# Antibody Fv mutations at the surface of an S1 motif protein

The site on this S1 motif domain-containing protein from Actinomycetes posed a mixed chemical problem. Aromatic and aliphatic side chains lay beside glutamines and arginines, so an antibody Fv had to cover nonpolar surface while leaving the polar groups with partners. All structures and binding effects reported here were computed, and none was measured.

Target sequence: MSWTEFENTHTVGDIIEGVVAGTVPFGSWVEYLGVTGLVYQRQLPVGTTVSVRITNIDQDRQRFSLQEL

Starting Fv: VH: QVQLVQSGAEVKKPGASVKVSCRASGYTVTEGLVSWVRQAPGQGLEWMGWIDPANGIIDYSQKLQGRVTMTTDTSTNTVYMELRTLQSDDTAVYYCAREVVLKNSDGTYYLKMVWGQGTTVTVSS VL: DVVMTQSPLSLPVTLGQPASISCRSSQSLVYNDGNTFLNWFQQGPGQSPRRLIYKVSNRASGVPDRFSGSGSGTDFTLKISRVEAEDVGVYYCMQQDEWDMTFGGGTKVEIK

Modelled complex:
């Protein structure tokens, strides 16, 4: 999925399923259909599938923020 | 032993560029976020940006946006920071810092951090 | 733009006595999920900085329990319950707003 496709098909509040790809001090990277989001302030087990809500879409960085349900 | 070894001191003229290297030793560079922080003489710390070498995701401070580039070379286990269009107020010690999220035996997470030794960049006419 | 303001700028302390450092942000640091990523760093003389506290109150690995962090919203505090000689240095708060990081101006702790 391209970033343009993601922007055109998703909005803040949407629930998606993604795979935890890694962790950083400020959260966890979640891969969703080839685009990457950040679950802020949560370290999640790498390799797991998570259900998350989109909390912000940052067009300039082409990234989105997520909250674990 | 985990270390970050930075390149040596640089003296530059205004308008030039500097590229500071930060070589990871004792771990694979894709294992941890790398932040760049600078400190002007007698001043506090200033965040410049970070790069996650595992996925290539980068964020730069708004103040430096357009003048700074961070890159990873996995073949040499090294992260680079390049600052362009140098001015005298870019004179500082430049640090790289690696931080990794690790898991305790009880399943809880903790942070571990290592800093490079710093690289002095002097910008003078 | 978030501005982080620390007080005091200089803090002379007596060995074995408590110390308290204040950090104030120009806007609330509470993320929309209720979380706050407010950190404290320590830099000893001639040394690279190190992280002391993350997420307001969590001590980083290897940090003695005499260090504690607290606060919410715009007001945050680092406390050292009993200052030791090795605690000399400059202390910085740092906030992270998902992507961007901002340090406070620093507080120099010294033994009087």
């Amino acid at each position: 999925m391209s970033w343009t496709e993601f922007e055109n098909t998703h909005t803040v509040g949407d629930i998606i399923e993604g795979v935890v790809a890694g962790t950083v001090p400020f959260g966890s990277w979640v891969e969703y259909l080839g685009v990457t989001g950040l679950v802020y302030q949560r370290q999640l087990p790498v390799g797991t599938t998570v259900s998350v809500r989109i909390t912000n879409i940052d067009q300039d960085r082409q990234r989105f923020s997520l909250q674990e349900l | 032993q985990v270390q970050l070894v930075q390149s040596g001191a640089e003296v530059k003229k205004p308008g030039a560029s500097v590229k500071v290297s930060c070589r990871a030793s004792g771990y694979t560079v894709t294992e941890g976020l790398v932040s760049w922080v600078r400190q002007a003489p007698g001043q506090g710390l200033e965040w410049m940006g970070w790069i996650d070498p595992a996925n290539g995701i980068i964020d730069y401070s708004q103040k430096l946006q357009g003048r700074v580039t961070m890159t990873t070379d996995t073949s040499t286990n090294t992260v680079y920071m390049e600052l362009r269009t140098l001015q005298s107020d870019d004179t500082a010690v430049y640090y790289c810092a690696r931080e990794v999220v690790l898991k305790n035996s009880d399943g809880t997470y903790y942070l571990k951090m290592v800093w490079g030794q710093g690289t002095t960049v002097t910008v003078s006419s | 733009d978030v501005v982080m303001t620390q007080s005091p700028l200089s803090l002379p302390v007596t060995l074995g006595q408590p110390a308290s450092i204040s950090c104030r942000s120009s806007q609330s640091l509470v993320y929309n999920d209720g979380n706050t990523f407010l950190n404290w760093f320590q830099q000893g003389p001639g040394q690279s900085p190190r992280r002391l506290i993350y997420k307001v109150s969590n001590r980083a690995s290897g940090v003695p329990d005499r260090f504690s962090g607290s606060g919410s919203g715009t007001d945050f505090t680092l406390k050292i319950s009993r200052v030791e000689a090795e605690d000399v240095g400059v202390y910085y708060c740092m906030q992270q707003d998902e992507w961007d990081m901002t340090f406070g101006g620093g507080t120099k702790v010294e033994i009087k």

Binder residues are labelled HC (heavy chain) or LC (light chain), and unlabelled residues belong to the target. Numbering is sequential along each chain and follows no antibody scheme. In the starting model, the HC lay against V24, P25, F26 and W29, the LC met Y40 and Q41, and aspartates from both chains paired with R61. Each mutant was built from and compared with the parent sequence, the best design up to that point.

## HC D52F + HC V101H + LC N32H

The first mutant, HC D52F + HC V101H + LC N32H, was predicted to bind far more loosely than the parent sequence. HC D52 had hydrogen-bonded to W29, which phenylalanine cannot do in the same way, HC V101 had rested against T23, V24 and Q43, and LC N32 had only grazed T55. The mutant could not be placed reliably on the target, so its contacts remained unknown.

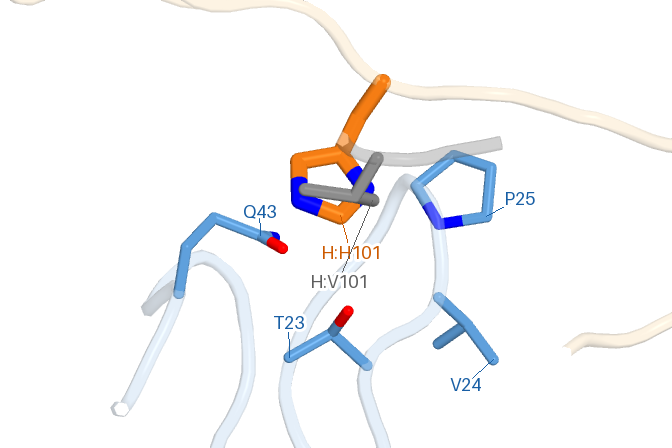
HC V101H is shown with T23, V24, P25 and Q43, with the old side chain gray, the new one orange and target residues blue. In every panel, a dashed line is a polar contact in that particular model; a bond that most other predictions lack is treated as absent in the text.

## HC E99D

Given HC E99D, the binder was expected to bind better. Both acids in this CDR-H3 position lay against P25, and LC M101 lost its contact with F26, so the contacts did not explain the gain. The shorter side chain may have fitted more easily beside the proline ring. This mutant became the parent sequence.

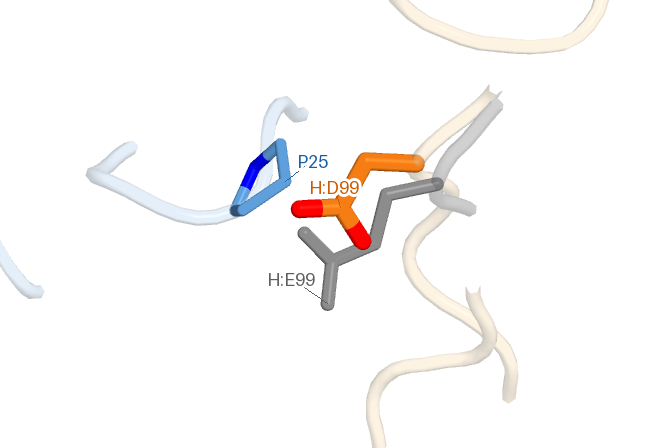
HC E99D is shown beside P25.

## HC Y109N + LC N35D + LC F37M

Introduced into the parent sequence, HC Y109N + LC N35D + LC F37M produced essentially no change in predicted binding. HC N109 hardly reached Q43, which the tyrosine had covered. In CDR-L1, LC D35 retained a backbone hydrogen bond to Q41, while LC M37 kept F26 and exchanged P25 for Y40 and Q41. Losses and gains may have cancelled, and the parent was retained.

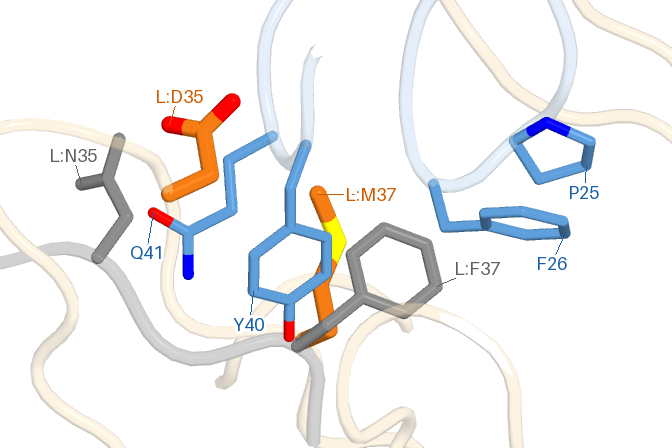
LC F37M and LC N35D are shown with P25, F26, Y40 and Q41.

## HC N55H + LC N35D + LC M101H

The next mutant, HC N55H + LC N35D + LC M101H, was modelled as a tighter binder. In CDR-H2, HC N55 had only brushed W29, whereas histidine packed against W29 and A21 and hydrogen-bonded to the A21 backbone. In CDR-L3, LC H101 met F26, which the methionine no longer touched steadily. LC D35 kept a backbone bond to Q41, and nearby LC D33 gained a salt bridge to R42. Imidazole rings suit aromatic neighbours, although this mutant could not apportion the credit. All three mutations were carried forward.

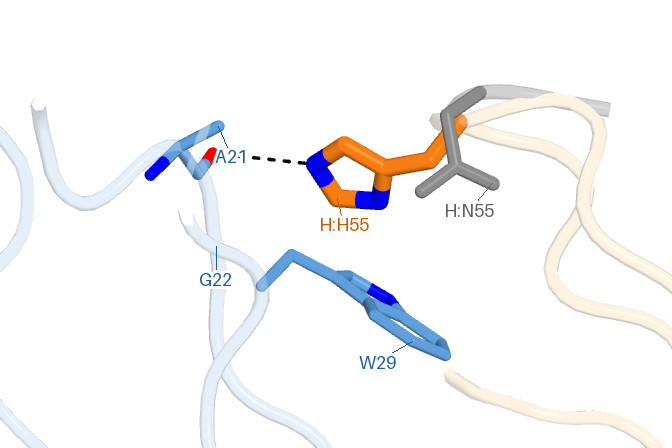
HC N55H is shown with A21, G22 and W29.

## LC Y31H + LC N32H + LC F37W

With LC Y31H + LC N32H + LC F37W, the binder was expected to bind worse. LC H31 kept Y40 and added Q41, but LC H32 lost the asparagine's hydrogen bond to Q67. LC W37 retained P25, F26 and Q41 while losing Y40, and LC D33 stopped bonding to Q41. The lost bonds or the bulk of the indole may have been responsible, and the mutant was discarded.

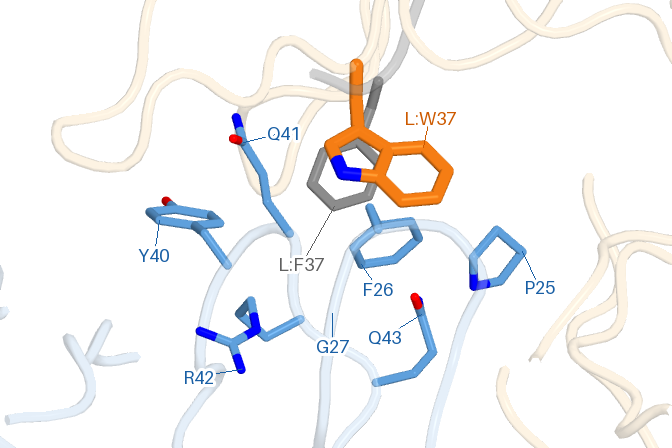
LC F37W is shown with P25, F26, Y40 and Q41.

## LC F37L + LC D97F + LC E98G

In the parent sequence, LC F37L + LC D97F + LC E98G produced a predicted gain in binding. LC L37 stayed on P25 and F26 but left Y40. In CDR-L3, LC F97 packed against Y40 and Q41, where the aspartate had merely grazed Y40, and both new residues formed backbone hydrogen bonds to Q41. LC G98 gave up the glutamate's Y40 contact and its bond to S65, while LC W99 gained Y40. Replacing acids with aromatic cover plausibly suited this tyrosine, and the three mutations entered the parent together.

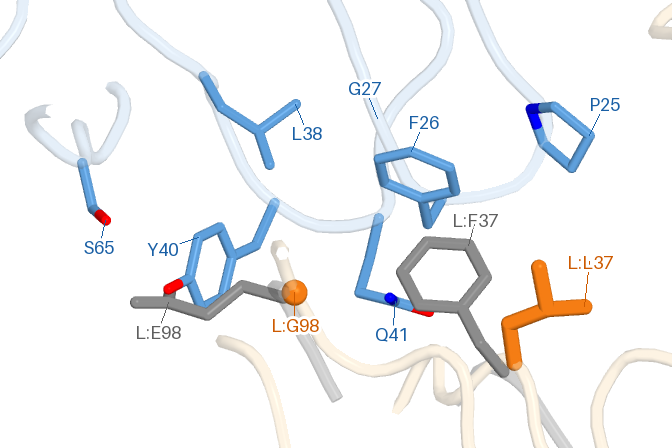
LC F37L and LC E98G are shown with P25, F26, L38, Y40, Q41 and S65.

## HC L33Y + HC W50Y + LC Y31G

Evaluation of HC L33Y + HC W50Y + LC Y31G predicted a much looser binder. HC Y33 added P25 to the leucine's V24 and F26 contacts, and HC Y50 still met F26 and W29, though with a smaller ring system. LC G31 made a backbone bond to Q41 but had no side chain to cover Y40 and Q67. That was the clearest loss, although the HC mutations may also have contributed. The parent was kept.

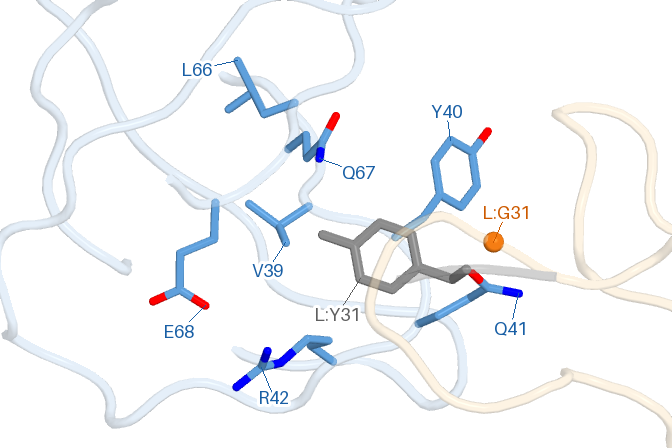
LC Y31G is shown with Y40, Q41, R42 and Q67.

## HC D99T + LC Q96Y + LC G98Y

If given HC D99T + LC Q96Y + LC G98Y, the binder would likely bind far worse. HC T99 still touched P25. LC Y96 reached P25 and F26 but lost the backbone bond to Q41, and LC Y98 scarcely engaged Y40. LC L37 lost both P25 and its own Q41 bond, suggesting that the added rings had crowded it. None of these mutations was retained.

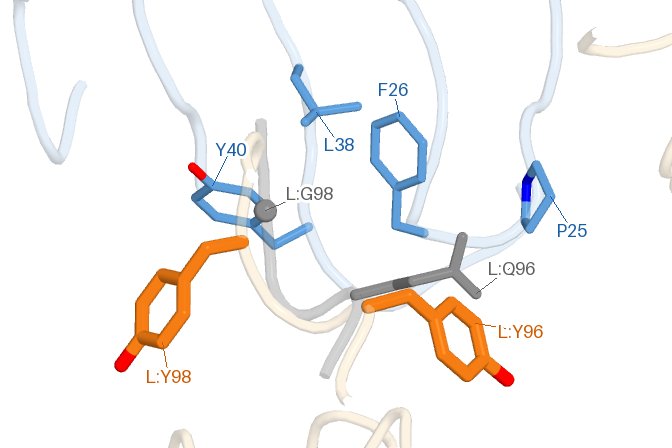
LC Q96Y and LC G98Y are shown with P25, F26, L38 and Y40.

## HC D99E + LC L37M + LC F97N

Together, HC D99E + LC L37M + LC F97N produced no net change in predicted binding. HC E99 kept P25 and LC M37 kept P25 and F26, but LC N97 lost the ring's packing on Y40 and Q41. Backbone bonds to Q41 shifted from LC positions 37, 96 and 97 to LC positions 29, 31 and 35, possibly offsetting that loss. The contacts did not explain why undoing HC E99D carried no net cost here. The parent stood.

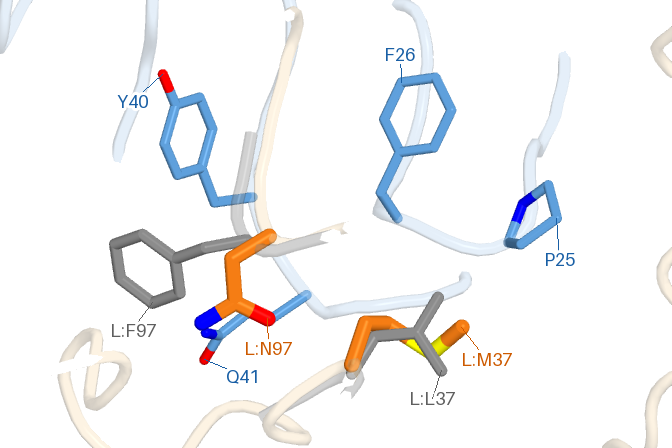
LC L37M and LC F97N are shown with P25, F26, Y40 and Q41.

## HC L111F

The single mutant HC L111F was predicted to bind about as tightly as the parent sequence. Both CDR-H3 side chains packed against P25, and HC V101 picked up T23. Either hydrophobic group appeared adequate to cover the proline, and leucine was kept.

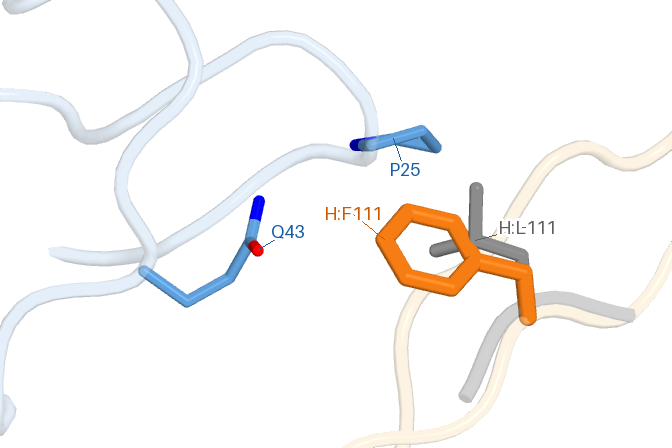
HC L111F is shown with P25 and Q43.

## HC Y109D + HC L111F + LC L37Q

Given HC Y109D + HC L111F + LC L37Q, the binder was expected to bind no differently. HC D109 largely let go of Q43, which HC F111 now reached alongside P25. LC Q37 traded packing on P25 and F26 for a hydrogen bond to the P25 backbone and kept the bond to Q41. These exchanges may have balanced, and the parent was unchanged.

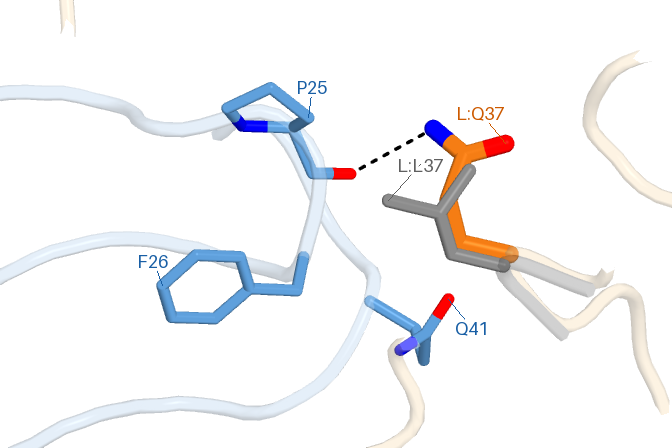
LC L37Q is shown with P25, F26 and Q41.

## LC Y31H

Introduced alone, LC Y31H produced no appreciable change in predicted binding. Histidine preserved the tyrosine's contacts with Y40 and Q67 and added Q41, which LC F97 ceased to pack against. This suggested that the earlier loss with LC Y31H had come from the accompanying mutations, although the parent then differed. Tyrosine was retained.

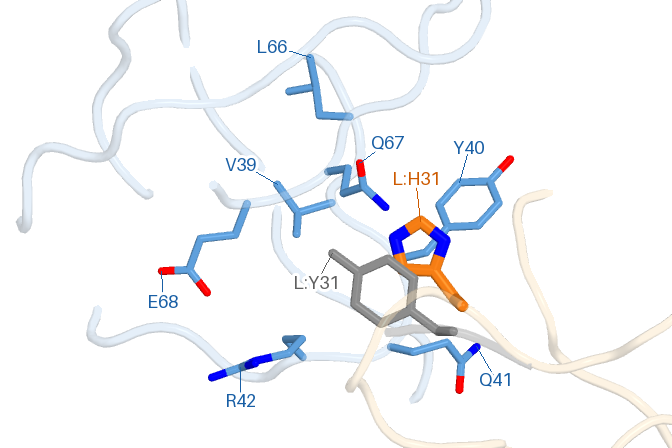
LC Y31H is shown with Y40, Q41, R42 and Q67.

## LC H101M

The reversion LC H101M was modelled as a looser binder. Histidine had packed against F26, whereas methionine made no lasting target contact, and LC Y31 and LC N32 also lost their packing on Q67. This isolated a contribution from LC H101, probably because its rigid ring held against F26 better than a flexible chain did. Histidine stayed.

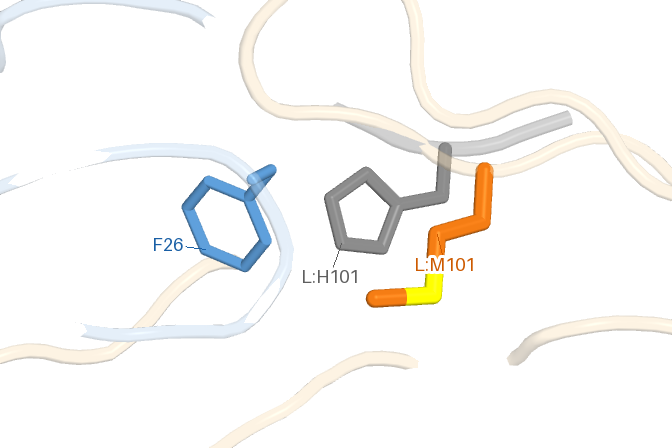
LC H101M is shown beside F26.

## HC E31K + LC D33G + LC L37M

With HC E31K + LC D33G + LC L37M, the binder would likely bind much as before. HC position 31 made no stable target contact with either charge. LC G33 forfeited the salt bridge to R42, suggesting that this pair added little, and LC M37 kept P25 and F26. Backbone bonds to Q41 again moved to other LC residues. The mutant was not adopted.

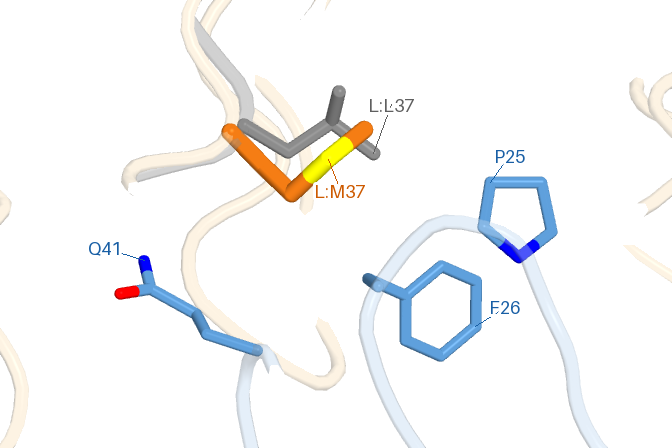
LC L37M is shown with P25, F26 and Q41.

## HC D99I + LC L37P + LC K55N

Placed in the parent sequence, HC D99I + LC L37P + LC K55N produced a large predicted loss in binding. HC I99 still met P25, but HC V101 lost V24, P25 and Q43. LC P37 left P25 and F26 and, lacking a backbone NH, touched Q41 without a hydrogen bond. In CDR-L2, LC N55 lost the lysine's bond to Q43. Both chains had apparently loosened around P25, and the mutant was rejected.

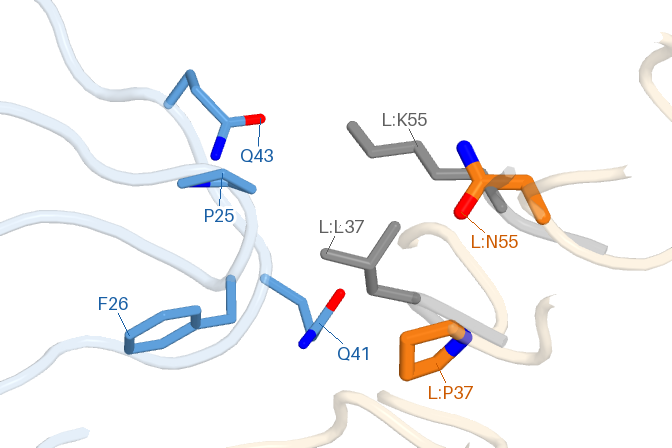
LC L37P and LC K55N are shown with P25, F26, Q41 and Q43.

## HC V101I + LC Y31F + LC N32S

The mutant HC V101I + LC Y31F + LC N32S was predicted to be about as tight a binder as the parent sequence. HC I101 added T23 to the valine's contacts, and LC F31 kept Y40 while exchanging Q67 for Q41 and R42. LC S32 lost the bond to Q67, and LC K55 lost its bond to Q43. Extra packing may have compensated, and the parent was kept.

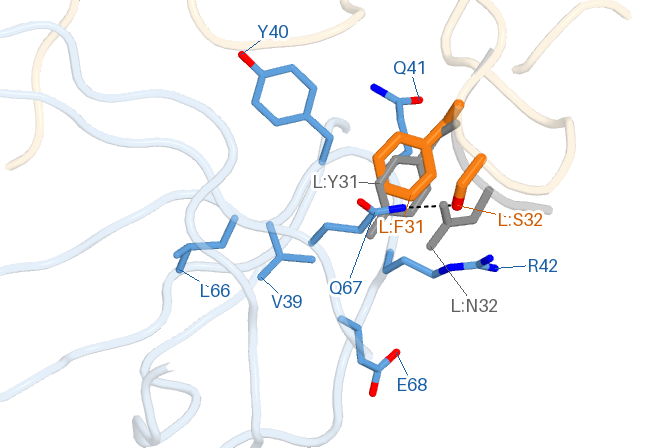
LC Y31F and LC N32S are shown with Y40, Q41, R42 and Q67.

## HC I57V + LC D35R + LC K55R

Given HC I57V + LC D35R + LC K55R, the binder was expected to bind about equally well. HC V57 kept W29 but lost T36. LC R35 brought positive charge near R42, where the aspartate had only skimmed Q41, and LC R55 lost the bond to Q43. The contacts did not explain why these changes were tolerated. None was carried forward.

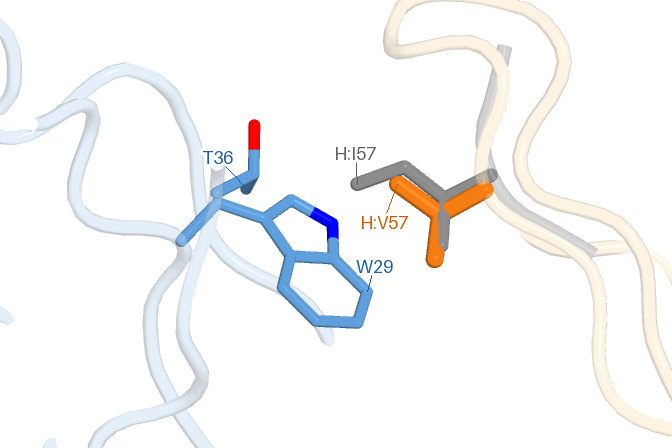
HC I57V is shown with W29 and T36.

## LC L37Q

On its own, LC L37Q produced essentially no change in predicted binding. The glutamine only grazed P25 and Q41, giving up the leucine's packing and backbone bond, while LC L29 and LC D35 gained backbone bonds to Q41. Hydrophobic packing from this position thus appeared dispensable. Leucine was retained.

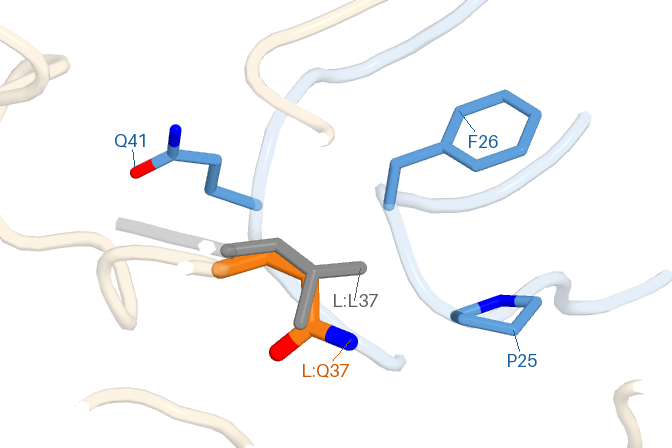
LC L37Q is shown with P25, F26 and Q41.

## The resulting design

The best design carried HC N55H + HC E99D + LC N35D + LC F37L + LC D97F + LC E98G + LC M101H. It was predicted to bind far better than the starting Fv, with a confidently modelled interface.

Final Fv: VH: QVQLVQSGAEVKKPGASVKVSCRASGYTVTEGLVSWVRQAPGQGLEWMGWIDPAHGIIDYSQKLQGRVTMTTDTSTNTVYMELRTLQSDDTAVYYCARDVVLKNSDGTYYLKMVWGQGTTVTVSS VL: DVVMTQSPLSLPVTLGQPASISCRSSQSLVYNDGDTLLNWFQQGPGQSPRRLIYKVSNRASGVPDRFSGSGSGTDFTLKISRVEAEDVGVYYCMQQFGWDHTFGGGTKVEIK

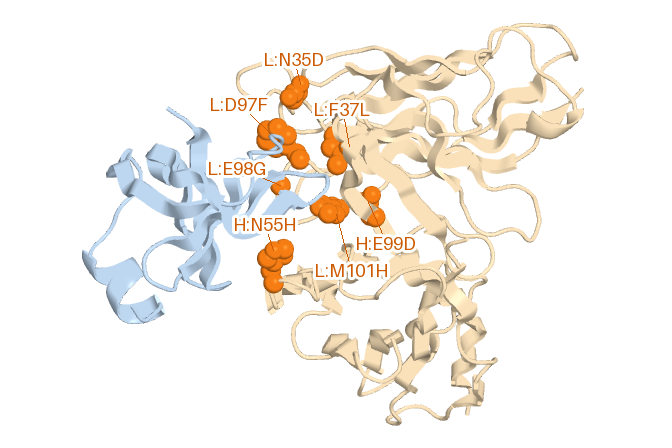
The whole final complex is shown with the target pale blue, the binder pale orange and side chains that differ from the start as orange spheres.

## What the target favored

The predictions favored nonpolar and aromatic cover over V24, P25, F26 and W29, supplied by HC L33, HC W50, HC H55, HC V101, HC L111 and LC H101. Single mutations supported histidine over methionine at LC 101 and aspartate over glutamate at HC 99. Y40 was covered by rings at LC 31, LC 97 and LC 99, with tyrosine, histidine or phenylalanine serving at LC 31, and Q41 accepted several arrangements of LC backbone hydrogen bonds. HC D52 bonded to W29, and HC D59 and LC D100 paired with R61 and R63, although these were not tested individually.

LC 37 tolerated leucine, methionine or glutamine, and HC 109 accepted smaller polar residues in combination. The predictions disfavored combinations that removed the ring at LC 31, put tyrosines at LC 96 and LC 98, placed proline or tryptophan at LC 37, or replaced the acid at HC 52 or HC 99 with an uncharged residue. Because each came with other mutations, these cautions applied most firmly to the combinations tested.